# Fitting a nanobody to a YtkA-like domain

The starting design is a 115-residue nanobody that sits across the strands and neighboring loops of a YtkA-like domain-containing protein from Actinomycetes.

Target sequence: MKVAGTRYTVTVLPADPVEVWVTSGRVEAVTLAAVMPSMGHARPPVGTVQADVGRFVAEEDMFAMDGVWELSITLSGAQGREVITFSAVIST

Starting nanobody: QVQLQESGGGLVQAGGSLRLSCAVSGITAKKSRMYWYRQAPGKQRELVAIIDSGGLTFYADSAKGRFTISRDNTKNTVYLQMDNLKPEDTAVYYCNALKKLQDYWGQGTQVTVSS

Structure prediction before any mutation:
Amino acid sequence: MKVAGTRYTVTVLPADPVEVWVTSGRVEAVTLAAVMPSMGHARPPVGTVQADVGRFVAEEDMFAMDGVWELSITLSGAQGREVITFSAVIST
Amino acid sequence: QVQLQESGGGLVQAGGSLRLSCAVSGITAKKSRMYWYRQAPGKQRELVAIIDSGGLTFYADSAKGRFTISRDNTKNTVYLQMDNLKPEDTAVYYCNALKKLQDYWGQGTQVTVSS
């Protein structure tokens, strides 16, 4: 799933473990958040490890159930900080 | 011991097709997120395709519509079907597995597409 902000462009794998591929820009850190709007349930943000240049893998599973989730990706890097938010259908 | 072994590379003319194989041992490919990467001379390694443990697939823009990643769980093997090959697809292709936040890499197979 390809999403773009004003500073960064990413491809996101919206399945546990969530994975973020930064395709434009240099990023040093990625933090993930998710909420299921129908339930109003949110959890603390999840950190990532950089498994390769531009490839960030979530340290914890994020999706407790199938359905529509709103994902927020916080990217910090050479071009500054940006939050990219989008909806995805999650099937576990 | 985890081993990933690529095969199926070679020389092919533009417009041709190849199917790469990644034989997996020491882990179960179905329970892992599996990747194909490629690296052309003088360039950084780039993602080509992903298949996750649930069977969802993702492709880089350069591969969409031409390449298909698949898995045969009875053979513990992952494939990359590459159709309508172009000279810019020339690279060493690597199989990679992610299991418990640990990456495992194959040694790569050379694909050369002549015009």
């Amino acid at each position: 799933m390809k999403v773009a902000g004003t500073r960064y462009t990413v491809t996101v794998l919206p399945a546990d473990p969530v994975e973020v591929w930064v395709t434009s820009g240099r990023v040093e850190a990625v933090t993930l958040a998710a909420v299921m709007p129908s339930m109003g349930h949110a959890r603390p943000p999840v950190g990532t490890v950089q498994a390769d240049v531009g490839r960030f893998v979530a340290e914890e599973d994020m999706f407790a159930m199938d359905g529509v989730w709103e994902l927020s990706i916080t990217l910090s890097g050479a071009q500054g900080r940006e939050v990219i938010t989008f909806s995805a259908v999650i099937s576990t | 011991q985890v081993q990933l072994q690529e095969s199926g590379g070679g020389l092919v003319q533009a417009g041709g097709s190849l199917r790469l194989s990644c034989a997996v041992s020491g882990i179960t490919a179905k329970k892992s997120r599996m990747y194909w990467y490629r690296q052309a001379p003088g360039k950084q390694r780039e993602l080509v395709a992903i298949i996750d443990s649930g069977g969802l697939t993702f492709y880089a823009d350069s591969a969409k519509g031409r390449f298909t990643i698949s898995r045969d769980n009875t053979k513990n093997t992952v494939y990359l079907q590459m159709d309508n090959l172009k000279p810019e697809d020339t690279a060493v292709y690597y199989c990679n597995a992610l299991k418990k936040l640990q990456d495992y890499w194959g040694q790569g197979t050379q694909v050369t597409v002549s015009s």

Numbering runs sequentially along each chain, without an antibody scheme. Every structure and outcome here is a computed prediction, and none is a laboratory measurement.

In the nanobody's CDR1 loop, Arg33 forms a salt bridge with target Glu19, while Tyr35 hydrogen-bonds to target Glu19 and Arg55. From CDR3, Asp103 pairs with that same arginine. Framework Tyr37 and Leu47 and CDR2 Ile50 and Phe58 cover the target's hydrophobic patch around Leu13 and Trp21.

## The polar center: target Glu19 and Arg55

What does the CDR3 mutation Asp103Trp do to affinity for the target?

Result: It reduces predicted affinity. A bulky, neutral tryptophan cannot replace the salt bridge to target Arg55, which may be why the nanobody has no reliable placement.

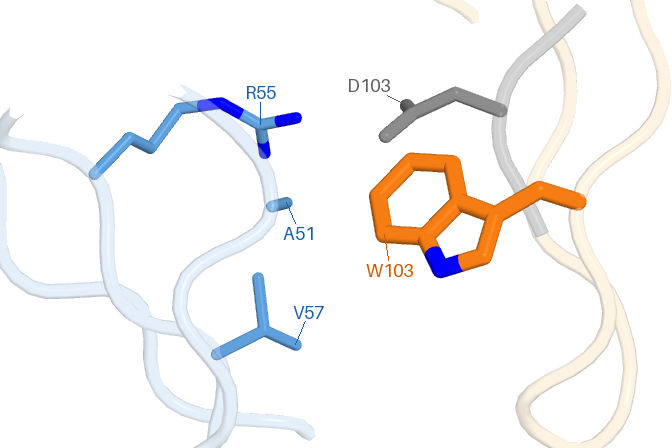
Asp103Trp, with the old side chain in gray, the new one in orange, and target Ala51, Arg55 and Val57 in blue. The close-ups each come from a single predicted structure, whose polar contacts are dashed; the discussion ignores those that don't recur across predictions.

Are Arg33Lys and Tyr35Lys, both in CDR1, likely to strengthen binding?

Result: No, they are predicted to weaken it greatly, and the docking becomes uncertain. Besides pairing with target Glu19, Arg33 hydrogen-bonds to the backbone of target Ala15 and Pro17. Lysine is positive too, but offers neither arginine's broad hydrogen-bonding group nor tyrosine's ring.

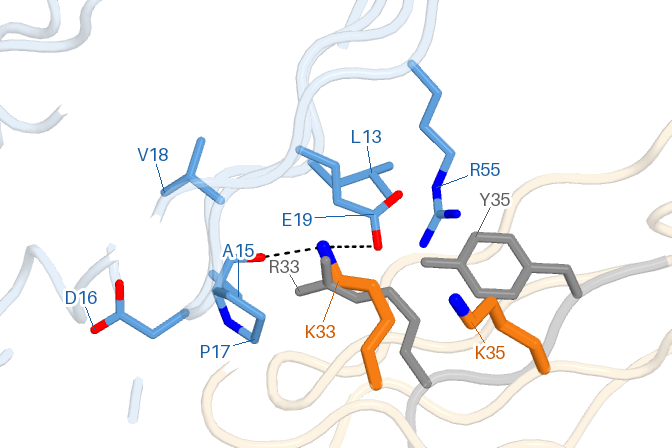
Arg33Lys and Tyr35Lys near target Ala15, Pro17, Glu19 and Arg55.

In the model, do Tyr35Asn, Ile50Met and Asp103Glu tighten or loosen the complex?

Result: They loosen it sharply, leaving no dependable pose. Asparagine may be too short to span target Glu19 and Arg55, but the flexible methionine and longer acid could also contribute.

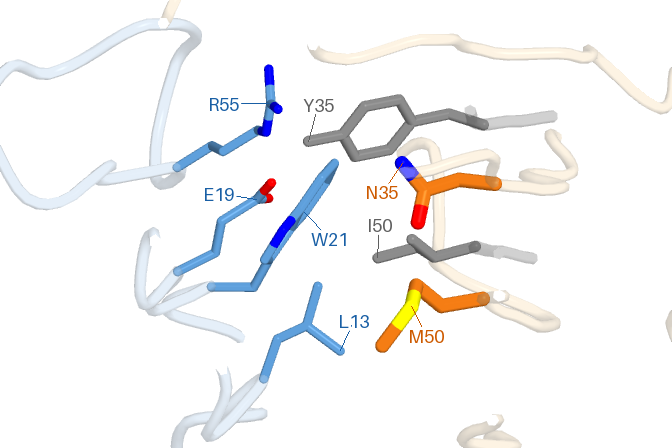
Tyr35Asn and Ile50Met with target Leu13, Glu19, Trp21 and Arg55.

## The rim: nanobody positions 58 and 101

Would a candidate with Phe58Ile in CDR2 and Leu101His in CDR3 bind less well than the starting design?

Result: No, it is predicted to bind better, and it becomes the current lead. Ile58 keeps target Leu13 and trades Pro14 for Thr11. Where Leu101 rested against target Glu59, His101 meets Pro17 and Glu60 and hydrogen-bonds to the target's Asp61 and Ala58 backbone. Nanobody Leu98 also takes over packing against target Pro17 from Arg33. A polar ring plausibly suits this acidic rim, though either mutation could supply the gain.

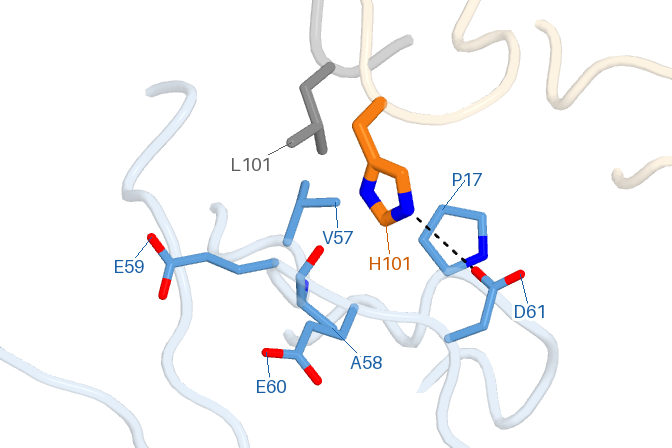
Leu101His beside target Pro17, Ala58, Glu59, Glu60 and Asp61.

What do His101Tyr and Asp103Ser, both in CDR3, do to affinity?

Result: They greatly reduce predicted affinity. Tyr101 still engages the rim, and nanobody Tyr37 gains a hydrogen bond to target Arg55. However, Ser103 makes no lasting contact, and Arg33 loses its packing against target Glu19. The missing salt bridge to Arg55 is a likely cause.

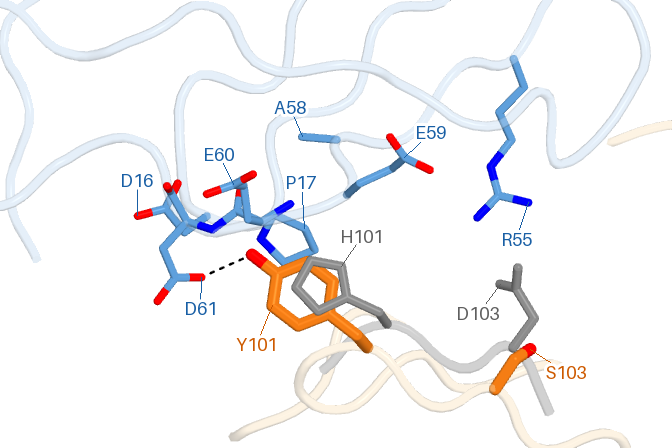
His101Tyr and Asp103Ser with target Pro17, Arg55, Glu59, Glu60 and Asp61.

## CDR1 and its neighbors

Are Tyr35Ile, the reversion Ile58Phe and CDR3's Asn96Phe likely to strengthen binding?

Result: No, predicted binding is far weaker, with no clear docking arrangement. Isoleucine cannot make Tyr35's hydrogen bonds to target Glu19 and Arg55, and phenylalanine might crowd the spot where Asn96 only grazes Arg55.

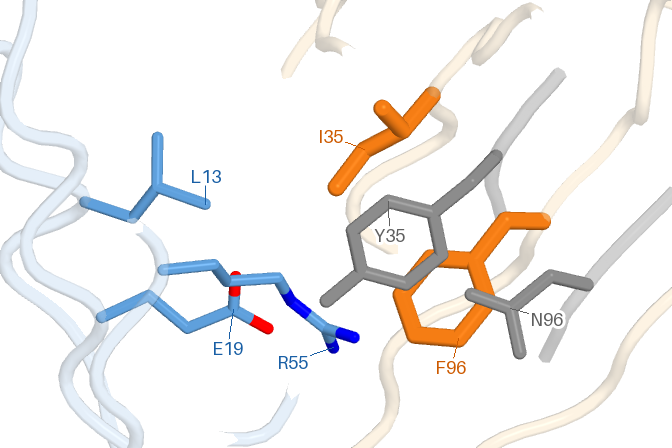
Tyr35Ile and Asn96Phe near target Leu13, Glu19 and Arg55.

Do Arg33Thr, Tyr35His and His101Asp tighten or loosen the modelled complex?

Result: They loosen it substantially. Thr33 merely brushes target Leu13 and Glu19, losing arginine's salt bridge and backbone bonds. His35 bonds to target Glu19 but misses Arg55. Asp101 disengages, perhaps repelled by the acidic rim. New packing between nanobody Leu98 and target Val57 does not compensate.

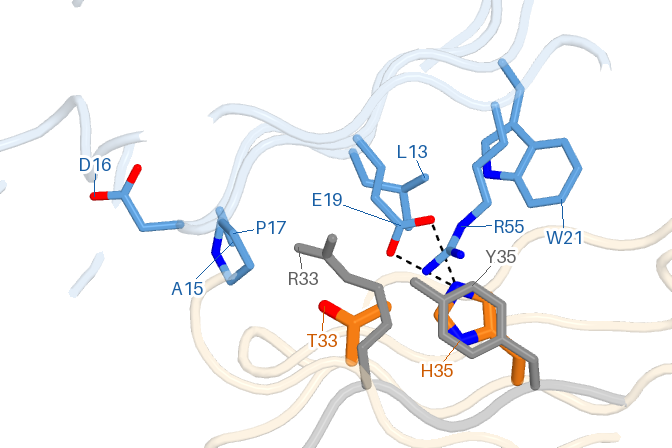
Arg33Thr and Tyr35His with target Leu13, Pro17, Glu19 and Arg55.

Would a candidate with Tyr35Arg and Asp103Val bind less well than the current lead?

Result: Yes, far less well in the prediction, which cannot place it convincingly. Valine removes the countercharge to target Arg55, while arginine replaces a hydrogen-bonding ring with a positive group that may repel that same residue.

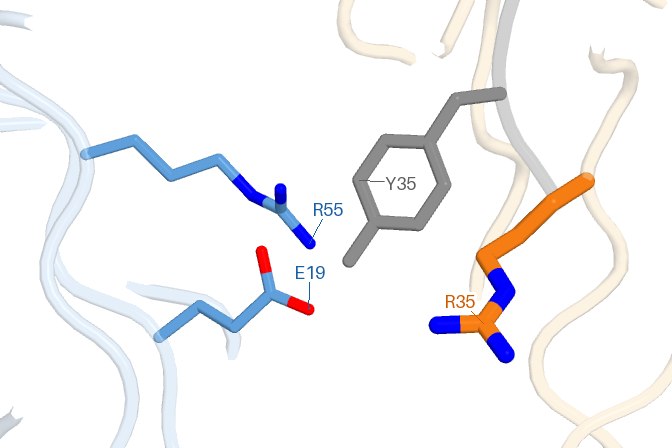
Tyr35Arg beside target Glu19 and Arg55.

## CDR2 and the hydrophobic patch

What does Ile50Leu in CDR2 do to affinity?

Result: It lowers predicted affinity. Ile50 touches both target Leu13 and Trp21, whereas Leu50 reaches only Leu13. The side chains are the same size and both hydrophobic, suggesting that where they branch matters.

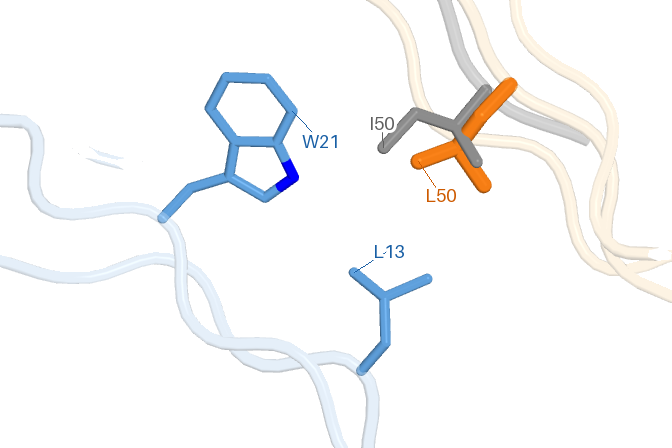
Ile50Leu with target Leu13 and Trp21.

Is Gly54Asp, also in CDR2, likely to strengthen binding?

Result: Yes, the model favors it, and Asp54 joins the current lead. Neither glycine nor aspartate touches the target consistently, so the contacts do not explain the gain.

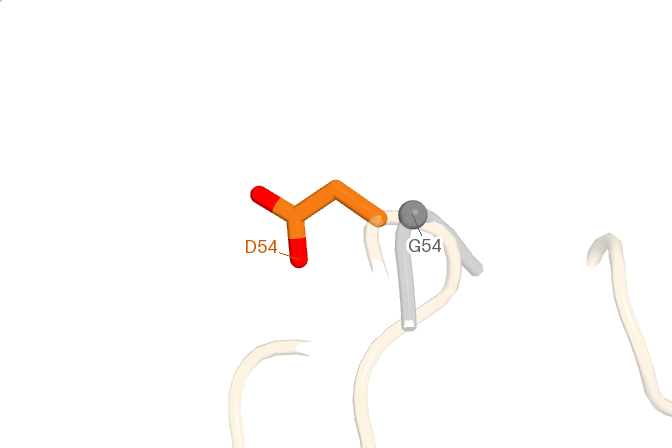
Gly54Asp, with no target residue close enough to be drawn.

In the model, do Ile50Leu, Asp52Pro and Asn96Tyr tighten or loosen the complex?

Result: They loosen it markedly. In CDR2, Leu50 keeps target Trp21 but loses Leu13, and Pro52 only skims Leu13, where the aspartate packed. Tyr96, like asparagine, hardly reaches target Arg55. Nanobody Tyr37 switches from target Trp21 to the target's own Asp52, which loses its salt bridge with framework Arg45. Together these changes suggest a shifted interface.

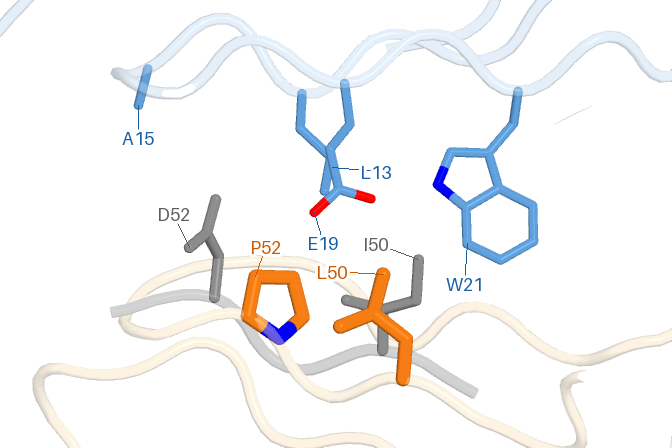
Ile50Leu and Asp52Pro near target Leu13, Ala15, Glu19 and Trp21.

## Around target Pro17

Would a candidate with Arg33His, Asn96Asp and Leu98Tyr bind less well than the current lead?

Result: Yes, it is expected to bind much less well, and its pose is unresolved. Histidine is shorter than arginine and mostly neutral, so it probably cannot hold both target Glu19 and the nearby backbone. The CDR3 mutations, near target Arg55 and Pro17, may add to the loss.

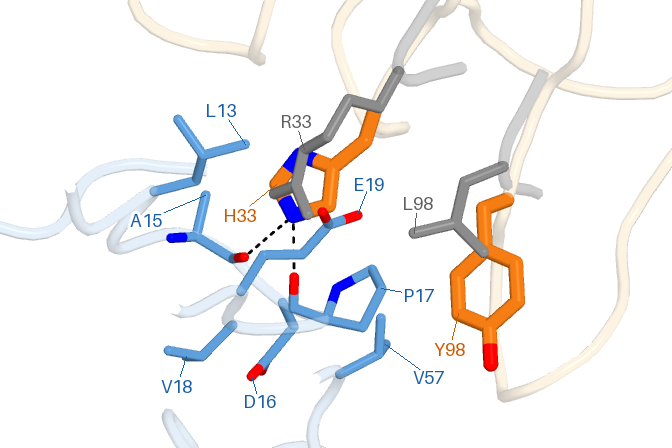
Arg33His and Leu98Tyr with target Ala15, Pro17, Glu19 and Val57.

What do Lys30Ser in CDR1 and Asn96Thr and Leu98Phe in CDR3 do to affinity?

Result: They raise predicted affinity, and all three enter the current lead. Phe98 keeps leucine's contact with target Pro17 and adds Val57, while Tyr35 gains packing against target Trp21. Ser30 and Thr96 make no stable contact, and His101 loses its hold on target Ala58, Glu60 and Asp61. Broader hydrophobic coverage by Phe98 is a plausible explanation, though no candidate isolates it.

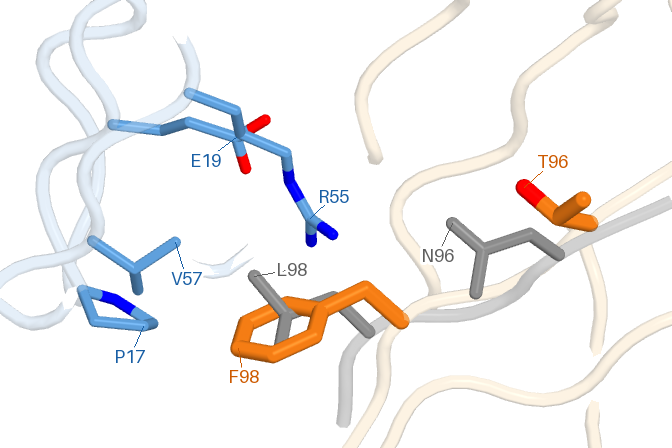
Leu98Phe and Asn96Thr near target Pro17, Glu19, Arg55 and Val57.

Are Arg33His and Asp103Val likely to strengthen binding?

Result: No, computed binding is far weaker, and no trustworthy pose emerges. The likely reason is that the pair removes the salt-bridge partners of both target Glu19 and Arg55.

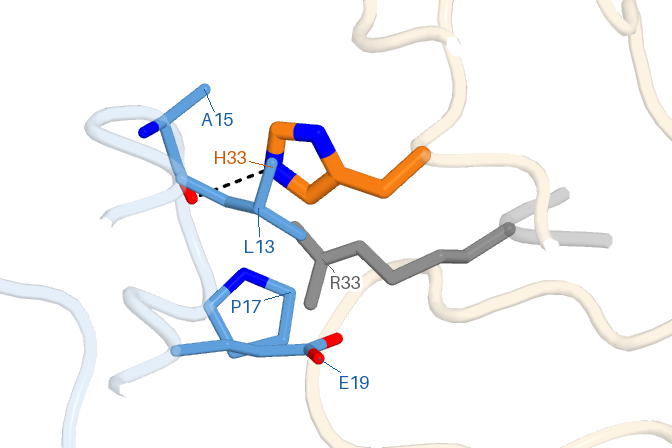
Arg33His beside target Leu13, Ala15, Pro17 and Glu19.

## Around target Leu13 and Trp21

Do the nanobody mutations Tyr35Leu and Asp52Glu tighten or loosen the modelled complex?

Result: They loosen it severely, leaving its geometry in doubt. Leucine lacks the ring that lies against target Trp21 and the hydroxyl for bonding to Glu19 and Arg55. The longer glutamate may also fit poorly beside target Leu13.

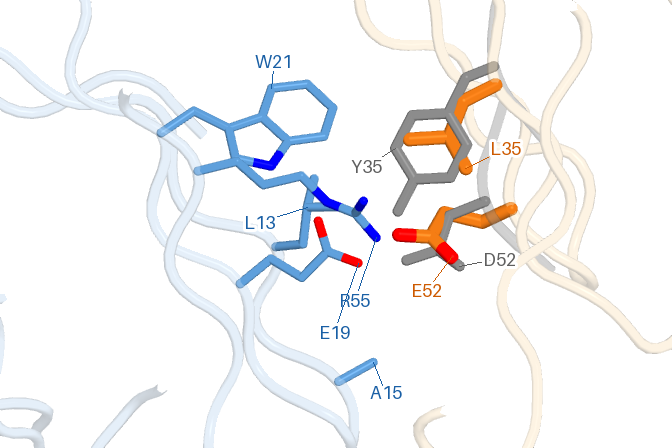
Tyr35Leu and Asp52Glu with target Leu13, Glu19, Trp21 and Arg55.

Would Ile50Leu, applied alone to the current lead, make it bind less well?

Result: Yes, predicted binding is weaker. This time Leu50 keeps both target Leu13 and Trp21, but nanobody Asp52 loses its packing against Leu13. Each Leu50 candidate gives up some contact on this patch, suggesting that isoleucine's shape fits the neighborhood better.

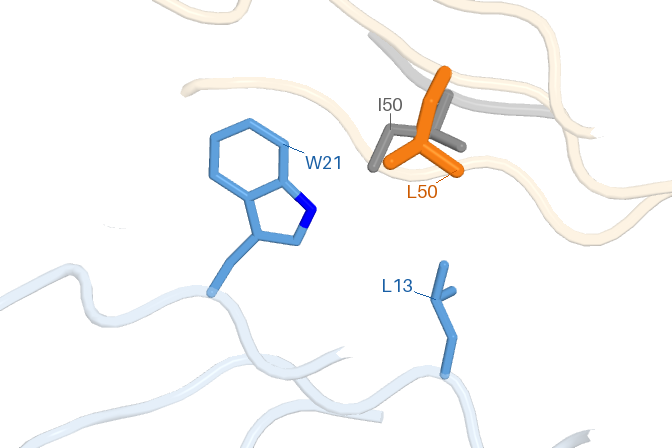
Ile50Leu beside target Leu13 and Trp21.

## The whole interface

The best design carries Lys30Ser, Gly54Asp, Phe58Ile, Asn96Thr, Leu98Phe and Leu101His. It is predicted to bind far better than the starting design, with moderate confidence in the modelled interface.

Final nanobody: QVQLQESGGGLVQAGGSLRLSCAVSGITASKSRMYWYRQAPGKQRELVAIIDSDGLTIYADSAKGRFTISRDNTKNTVYLQMDNLKPEDTAVYYCTAFKKHQDYWGQGTQVTVSS

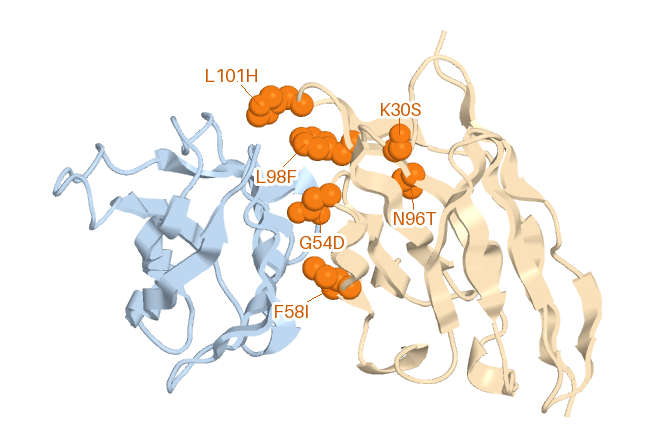
The final complex, with the target in pale blue, the nanobody in pale orange and the side chains that differ from the start as orange spheres.

The predictions favor a binder with a precise polar center: arginine at 33 for target Glu19 and the adjacent loop backbone, tyrosine at 35 to span Glu19 and Arg55, and aspartate at 103 to pair with Arg55. Every candidate that alters one of these fares worse, although only position 103 is changed alone.

Around that center, they favor well-shaped hydrophobic groups. Ile50 covers target Leu13 and Trp21, with framework Tyr37 and Leu47 also against Trp21. Ile58 by target Thr11, Phe98 across target Pro17 and Val57, and the polar His101 by Pro17 all belong to favored combinations. Asp54 helps for reasons the contacts do not reveal.

The modelled outcomes argue against removing the charges opposite target Glu19 and Arg55, replacing the tyrosine between them, or assuming that a similar side chain will do, since even leucine for isoleucine at 50 costs predicted affinity.